A tryptophan on a short helix of RimM, a ribosome maturation factor from Desulfobacterales, marks the site covered by this 76-residue minibinder. The binder lays two helices against the target and runs its tail past the tryptophan. All structures and binding outcomes here are computed, with nothing measured in the lab.

Target: MNSTNAPDDLIHIGKIIGVHGVNGAVRMYPYAESKECFAPGNTLVIVDAHGASIPYEIIRSQAYKTIMRMTLARVTTRELAEALVGSDVFIAKSALPPLEPDTYYWSDLIGIRVYTAAGEHLGEIAQIIPTGANDVYVVKTPAGYPVGEILIPAIASVVLDTDVEQRRMTVELPEGLL

Starting binder: QLPKKYSNYSFKSEEDMKEFQEDFDEELAKKFKELNDDELDEEEMDEKVEEVIEEVKKEFGINGKPNFFYKPVKVQ

A model of the two together, with the target as the first chain:
Amino acid sequence: MNSTNAPDDLIHIGKIIGVHGVNGAVRMYPYAESKECFAPGNTLVIVDAHGASIPYEIIRSQAYKTIMRMTLARVTTRELAEALVGSDVFIAKSALPPLEPDTYYWSDLIGIRVYTAAGEHLGEIAQIIPTGANDVYVVKTPAGYPVGEILIPAIASVVLDTDVEQRRMTVELPEGLL
Amino acid sequence: QLPKKYSNYSFKSEEDMKEFQEDFDEELAKKFKELNDDELDEEEMDEKVEEVIEEVKKEFGINGKPNFFYKPVKVQ
């Protein structure tokens, strides 16, 4: 059986923090807010203390307050579950749930190249500052640019297009900002 | 450890965010290793786990989930 379907890009999405019950269930602290990542049928990659990456299919999952109680394929005894405690939990980036329009993962925006509508290269997003109303993108400008960074509000009148696959964002700067 | 302004998920780089998350993971793992499972029933263990998580989050100035790498960012 070929196991090459594991993706190259693994996302650190949680940690096994304990065992649950006597039949091999685990307690996992999820870092993701979406529970869809942990639905039955999805595959987790768990990295043990020696660095080995081992895939486990989720058989059952149940949210309980801030943690997940999960049953994983092949983890059928308390001893097997105990061996996983402390392990880091990953998923394939492709297994992340789809986002709503005009919503992007932070990791997809950092480093994205930013251009004006006229095609001028402004630099790359180095930082995203949440403000409660809208986020602010901090763009680190290229060498020789008159300023070292540009602050761009993440609003539709300013951010005209975001192309995660081409790593390109197009903005319309307010007059006088530069 | 980190300044308060970084507790609002505004890291300077992917490397800074990764280092912050690694420090958080290490402290969380340390606190969970200190738990004594044999003395707690399942309900007591669930409660203690939640207390440890909140304690470490407070120590690191975190108000939400700690995986900043894949937090959704919406254009308003």

Each variant edits the running best, initially the starting binder.

## Variant 1: The second helix

Problem: Might D46->N with I53->L be expected to bind more poorly?

Solution: Yes, poorer binding is expected, so both are dropped. Binder D46 forms salt bridges with target R27 and R69, while binder I53 rests on target Y29. Neutralizing the aspartate may hurt, but the variant has no reliable pose and neither edit is isolated.

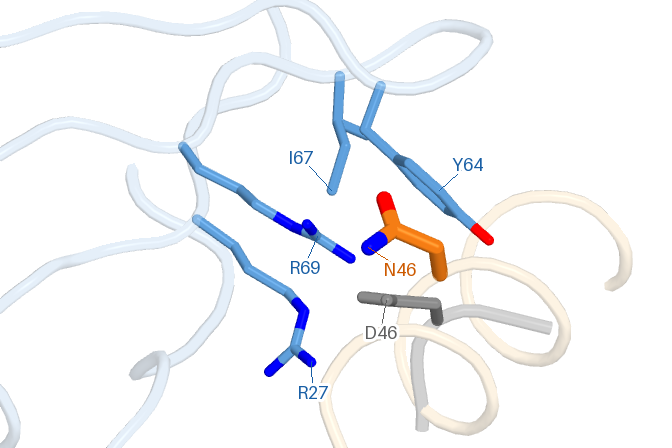
D46->N overlaid on the earlier pose, with the old side chain gray, the new one orange and target R27, Y64, I67 and R69 blue. Only one of the repeated predictions is pictured each time, with dashes for its possible hydrogen bonds; the description keeps to bonds found in a majority of the models.

## Variant 2: Positions 11 and 28

Problem: Give me a call on F11->M with L28->E: keep, cut, or indifferent?

Solution: Cut; predicted binding worsens. Binder F11 only grazes the target, whereas L28 lies against target Y29. Putting a charge in that hydrophobic contact is the likelier cost, though the new pose is too uncertain to tell.

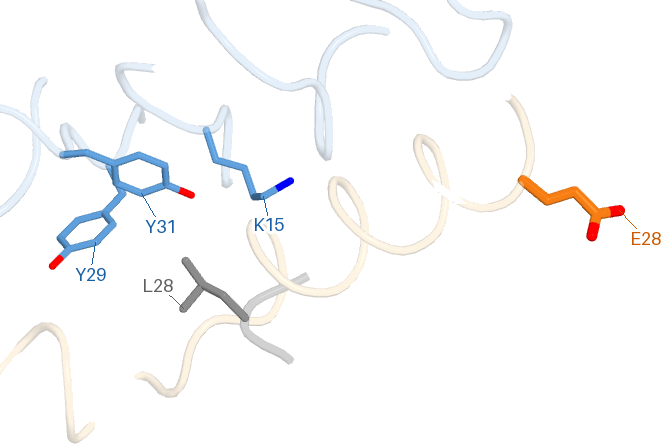
L28->E overlaid on the earlier pose near target K15, Y29 and Y31.

## Variant 3: Leucine at 69

Problem: Would F69->L be expected to raise or lower binding?

Solution: Neither; binding likely holds, and F69 stays. Leucine loses the ring's packing against target W106 and S107 but keeps its backbone hydrogen bonds to the latter, suggesting the ring is dispensable.

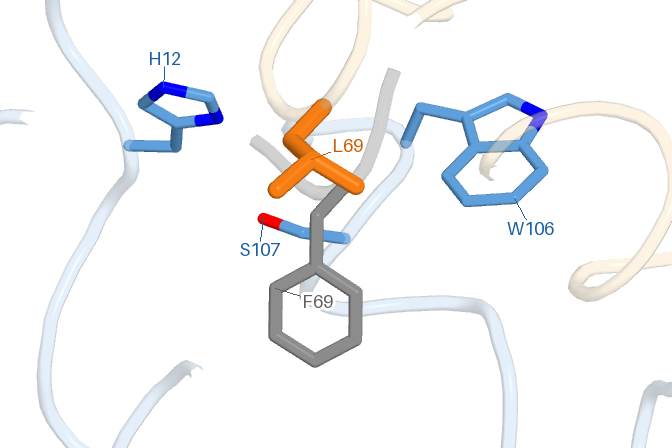
F69->L beside target H12, W106 and S107.

## Variant 4: Positions 10 and 71

Problem: Do S10->T and K71->D render the binder less effective?

Solution: No; it should be about equally effective, and neither is adopted. Binder T10 settles against target Q127. Position 71 trades a backbone hydrogen bond with target W106 for a bond to the backbone of target E33, bringing like charges together. Gains and losses may cancel.

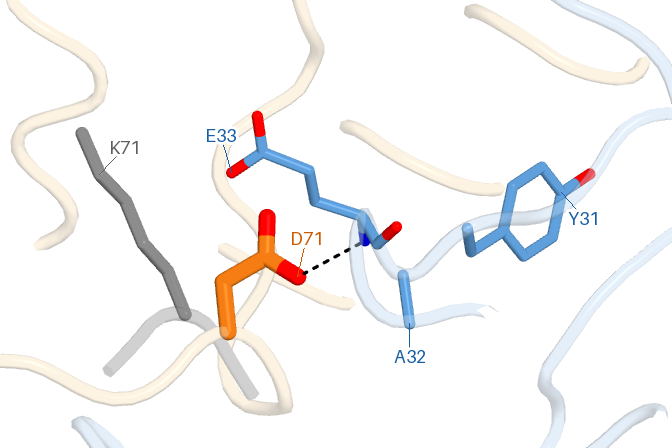
K71->D beside target Y31, A32 and E33.

## Variant 5: The C terminus

Problem: Might Q76->Y weaken binding?

Solution: No; predicted binding is similar, so Q76 stays. Either residue touches target N134 and bonds to target A154 through the backbone, which needs no particular side chain.

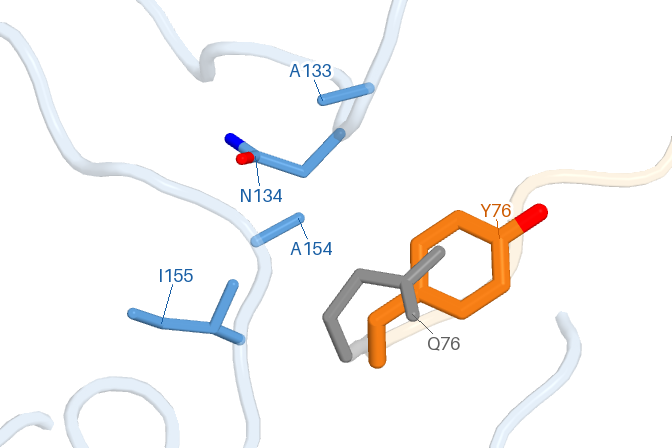
Q76->Y beside target A133, N134, A154 and I155.

## Variant 6: The first helix

Problem: Keep, cut, or indifferent on D25->T with A29->V?

Solution: Keep both; predicted binding improves greatly. Threonine retains the hydrogen bond to target Y31, loses one to target H12, adds packing against target Y29 and removes a negative charge near target D88. Valine reaches target I17 and G86, where alanine hardly touched anything. Less repulsion and fuller packing plausibly help, but the pose also shifts, and neither edit earns sole credit.

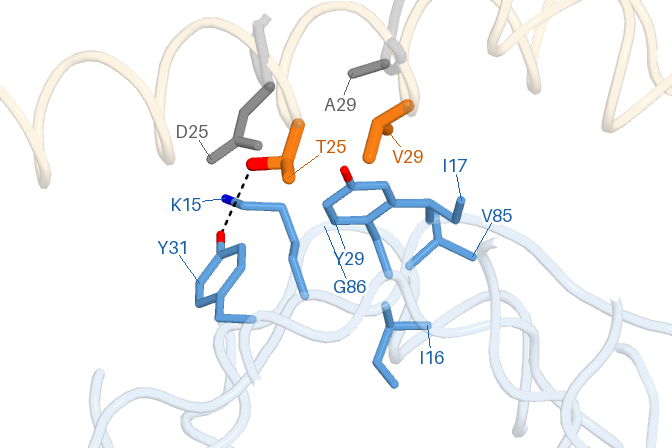
D25->T and A29->V among target K15, I17, Y29, Y31 and G86.

## Variant 7: Lysine at 14

Problem: Relative to the running best, would E14->K raise or lower binding?

Solution: Raise it, by prediction, and K14 is carried forward. Glutamate merely brushes target I110; lysine lies against target S107 and forms a salt bridge with target D108. Complementary charge probably explains the gain.

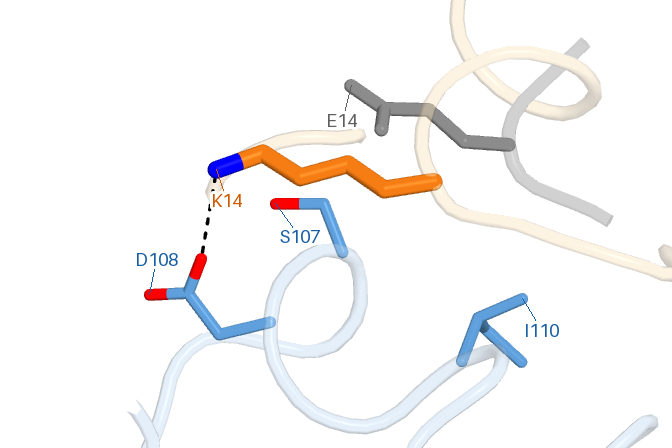
E14->K beside target S107, D108 and I110.

## Variant 8: Positions 32 and 68

Problem: Do F32->L and F68->L make the binder less effective?

Solution: No; modelled binding is about equal, and both phenylalanines stay. Binder L32 still meets target I17, and binder L68 keeps target Y31, A32 and E33 while losing P30. Smaller hydrophobic groups seem sufficient.

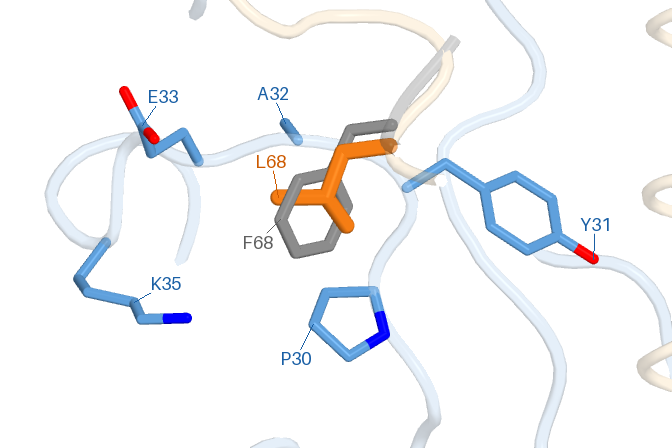
F68->L beside target P30, Y31, A32 and E33.

## Variant 9: Proline at 69

Problem: Might the F69->P variant bind more poorly?

Solution: Yes, poorer binding is expected, so it is set aside. Proline, which restricts the backbone and lacks an amide hydrogen, keeps the bonds to target S107 but loses the one to target Y31. Binder K14 also loses its salt bridge. These contacts do not establish a cause.

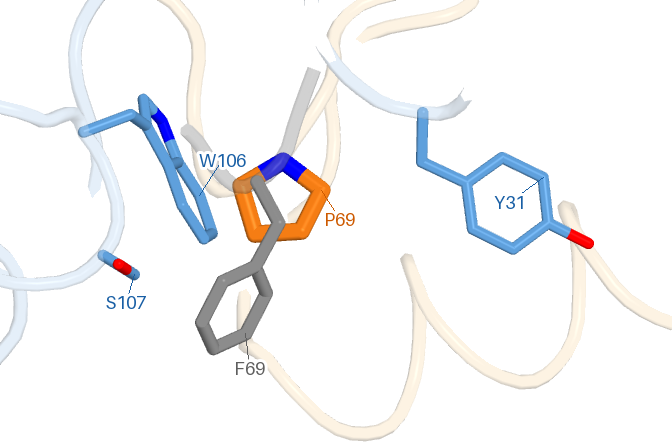
F69->P beside target Y31, W106 and S107.

## Variant 10: Methionine at 11

Problem: What is the call on F11->M alone: keep, cut, or indifferent?

Solution: Indifferent; predicted binding is flat, and F11 stays. Methionine gives up a backbone hydrogen bond to target A126 at little apparent cost. That points toward L28->E in variant 2, although the background has changed.

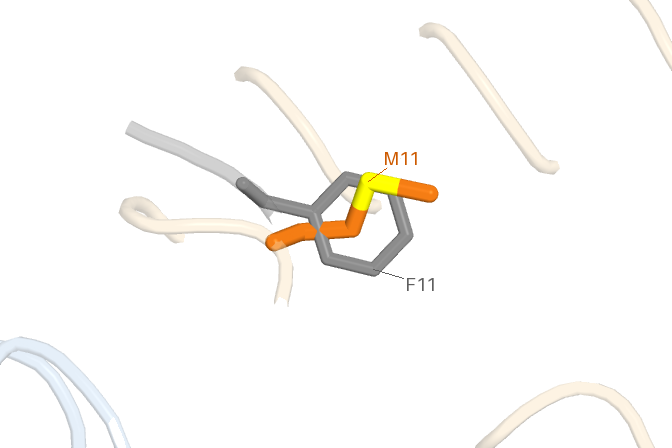
F11->M, with the old binder overlaid on the new pose.

## Variant 11: Lysine at 50

Problem: Would E50->K raise or lower binding?

Solution: Neither is expected, so E50 stays. Glutamate touches target K65 and hydrogen-bonds to target T66, while lysine finds no lasting partner. Those contacts apparently contribute little.

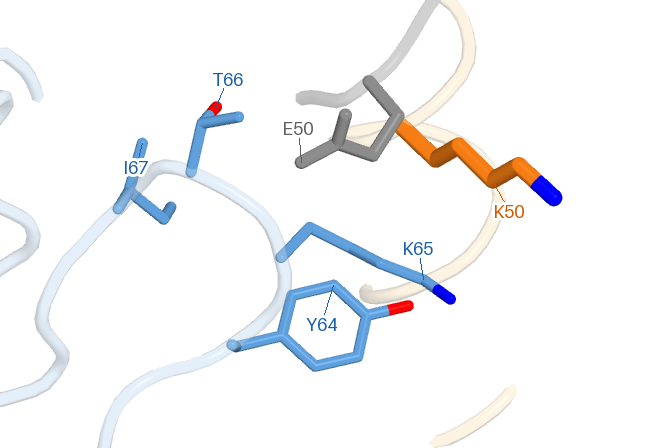
E50->K near target Y64, K65, T66 and I67.

## Variant 12: Positions 25 and 68

Problem: Do T25->R and F68->Y render the binder less effective?

Solution: Yes, far less effective in the prediction, and both are dropped. Tyrosine preserves the contacts at 68, so suspicion falls on arginine. It loses the packing against target Y29 and the hydrogen bond to target Y31, and puts a bulky positive group beside target K15.

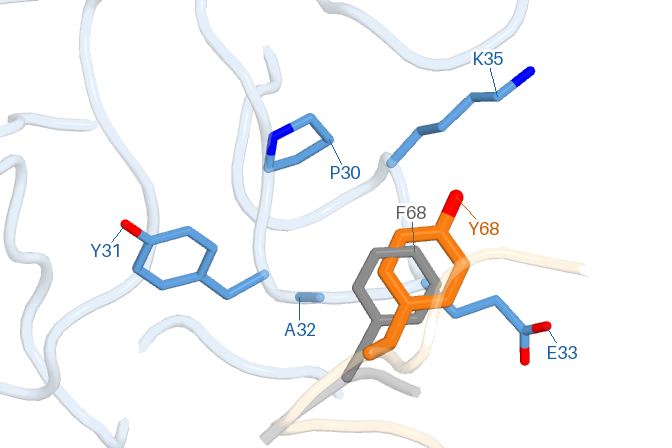
F68->Y beside target P30, Y31, A32 and E33.

## Variant 13: Positions 29 and 46

Problem: Might V29->F with D46->A bind more poorly?

Solution: Yes, much poorer binding is expected; neither is kept. Phenylalanine leaves valine's spot against target K15, I17 and G86 for target V85, perhaps because it is too large. Alanine still touches target Y64 but cannot form salt bridges with target R27 and R69. Either edit could be responsible.

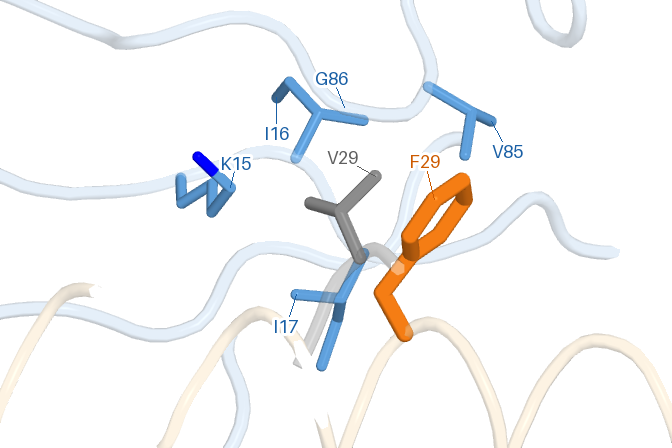
V29->F among target K15, I17, V85 and G86.

## Variant 14: Tryptophan at 70

Problem: Keep, cut, or indifferent on Y70->W?

Solution: Indifferent; computed binding is flat, and Y70 stays. The larger ring holds the same largely hydrophobic patch and reaches target K93 and S107, but a backbone bond to target E33 goes. Binder K14 loses its salt bridge here too, so that loss alone hardly explains variant 9.

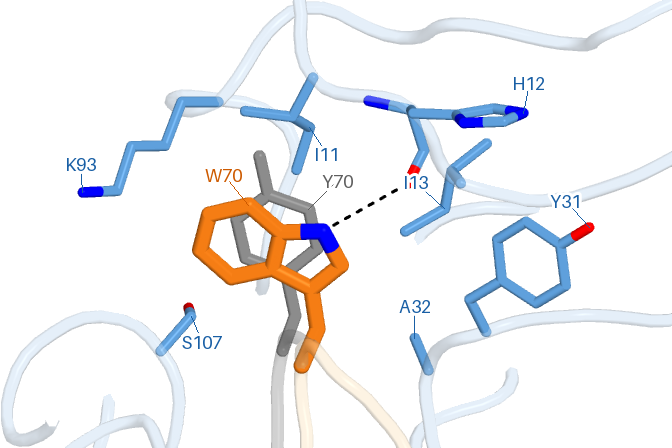
Y70->W among target I11, I13, Y31, A32, K93 and S107.

## Variant 15: Positions 12 and 66

Problem: Would K12->H with P66->V raise or lower binding?

Solution: Neither; predicted binding is about unchanged, and the running best stands. Binder position 12 only skims target G111 either way, and valine loosens proline's contact with target Y29. Both contacts look peripheral.

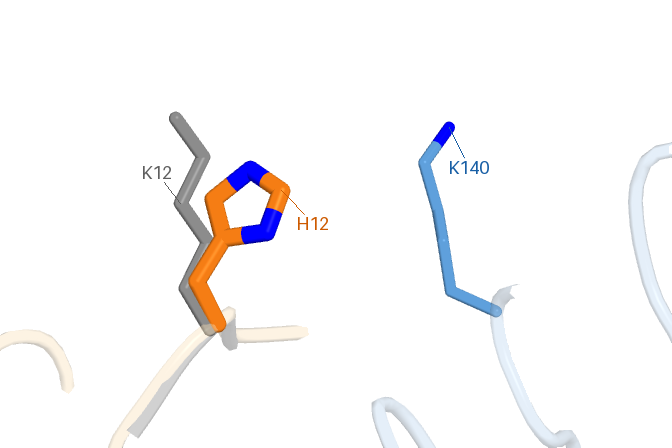
K12->H near target K140.

## Variant 16: Positions 66 and 69

Problem: Do P66->L and F69->P make the binder less effective?

Solution: No, it is predicted to be more effective, and both are kept. Binder L66 scarcely reaches target Y29, while binder P69 now rests against target Y31 and keeps its bonds to target S107. Since F69->P alone fares worse, context matters. Perhaps removing one proline lets the loop accommodate another, though P66->L is never tested alone.

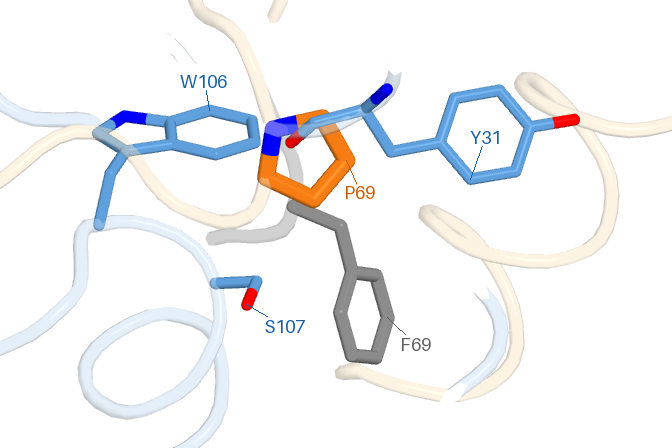
F69->P near target Y31, W106 and S107.

## What the target wants

The overall best is variant 16, which carries E14->K, D25->T, A29->V, P66->L and F69->P and is predicted to bind far better than the start.

Final binder: QLPKKYSNYSFKSKEDMKEFQEDFTEELVKKFKELNDDELDEEEMDEKVEEVIEEVKKEFGINGKLNFPYKPVKVQ

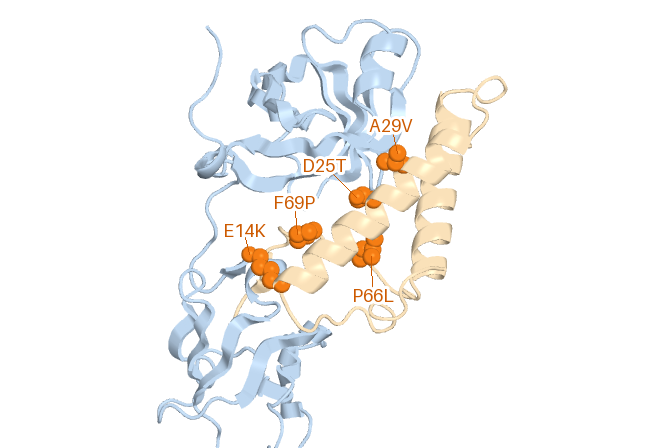
The final complex, with the target pale blue, the binder pale orange and side chains that differ from the start as orange spheres.

On the binder's first helix, the predictions favor a positive charge at 14 facing target D108, compact threonine and valine at 25 and 29, and a hydrophobic residue at 28 against target Y29. On the second, they favor aspartate at 46 facing target R27 and R69. Apart from position 14, these preferences rest on paired edits.

The modelled tail holds on through backbone hydrogen bonds, including one to target W106, and an aromatic ring at binder position 70. Proline at 69 is favored alongside leucine at 66. The predictions argue against prolines at both positions and, more tentatively, against bulky residues at 25 or 29, an acid at 28 and a neutral residue at 46.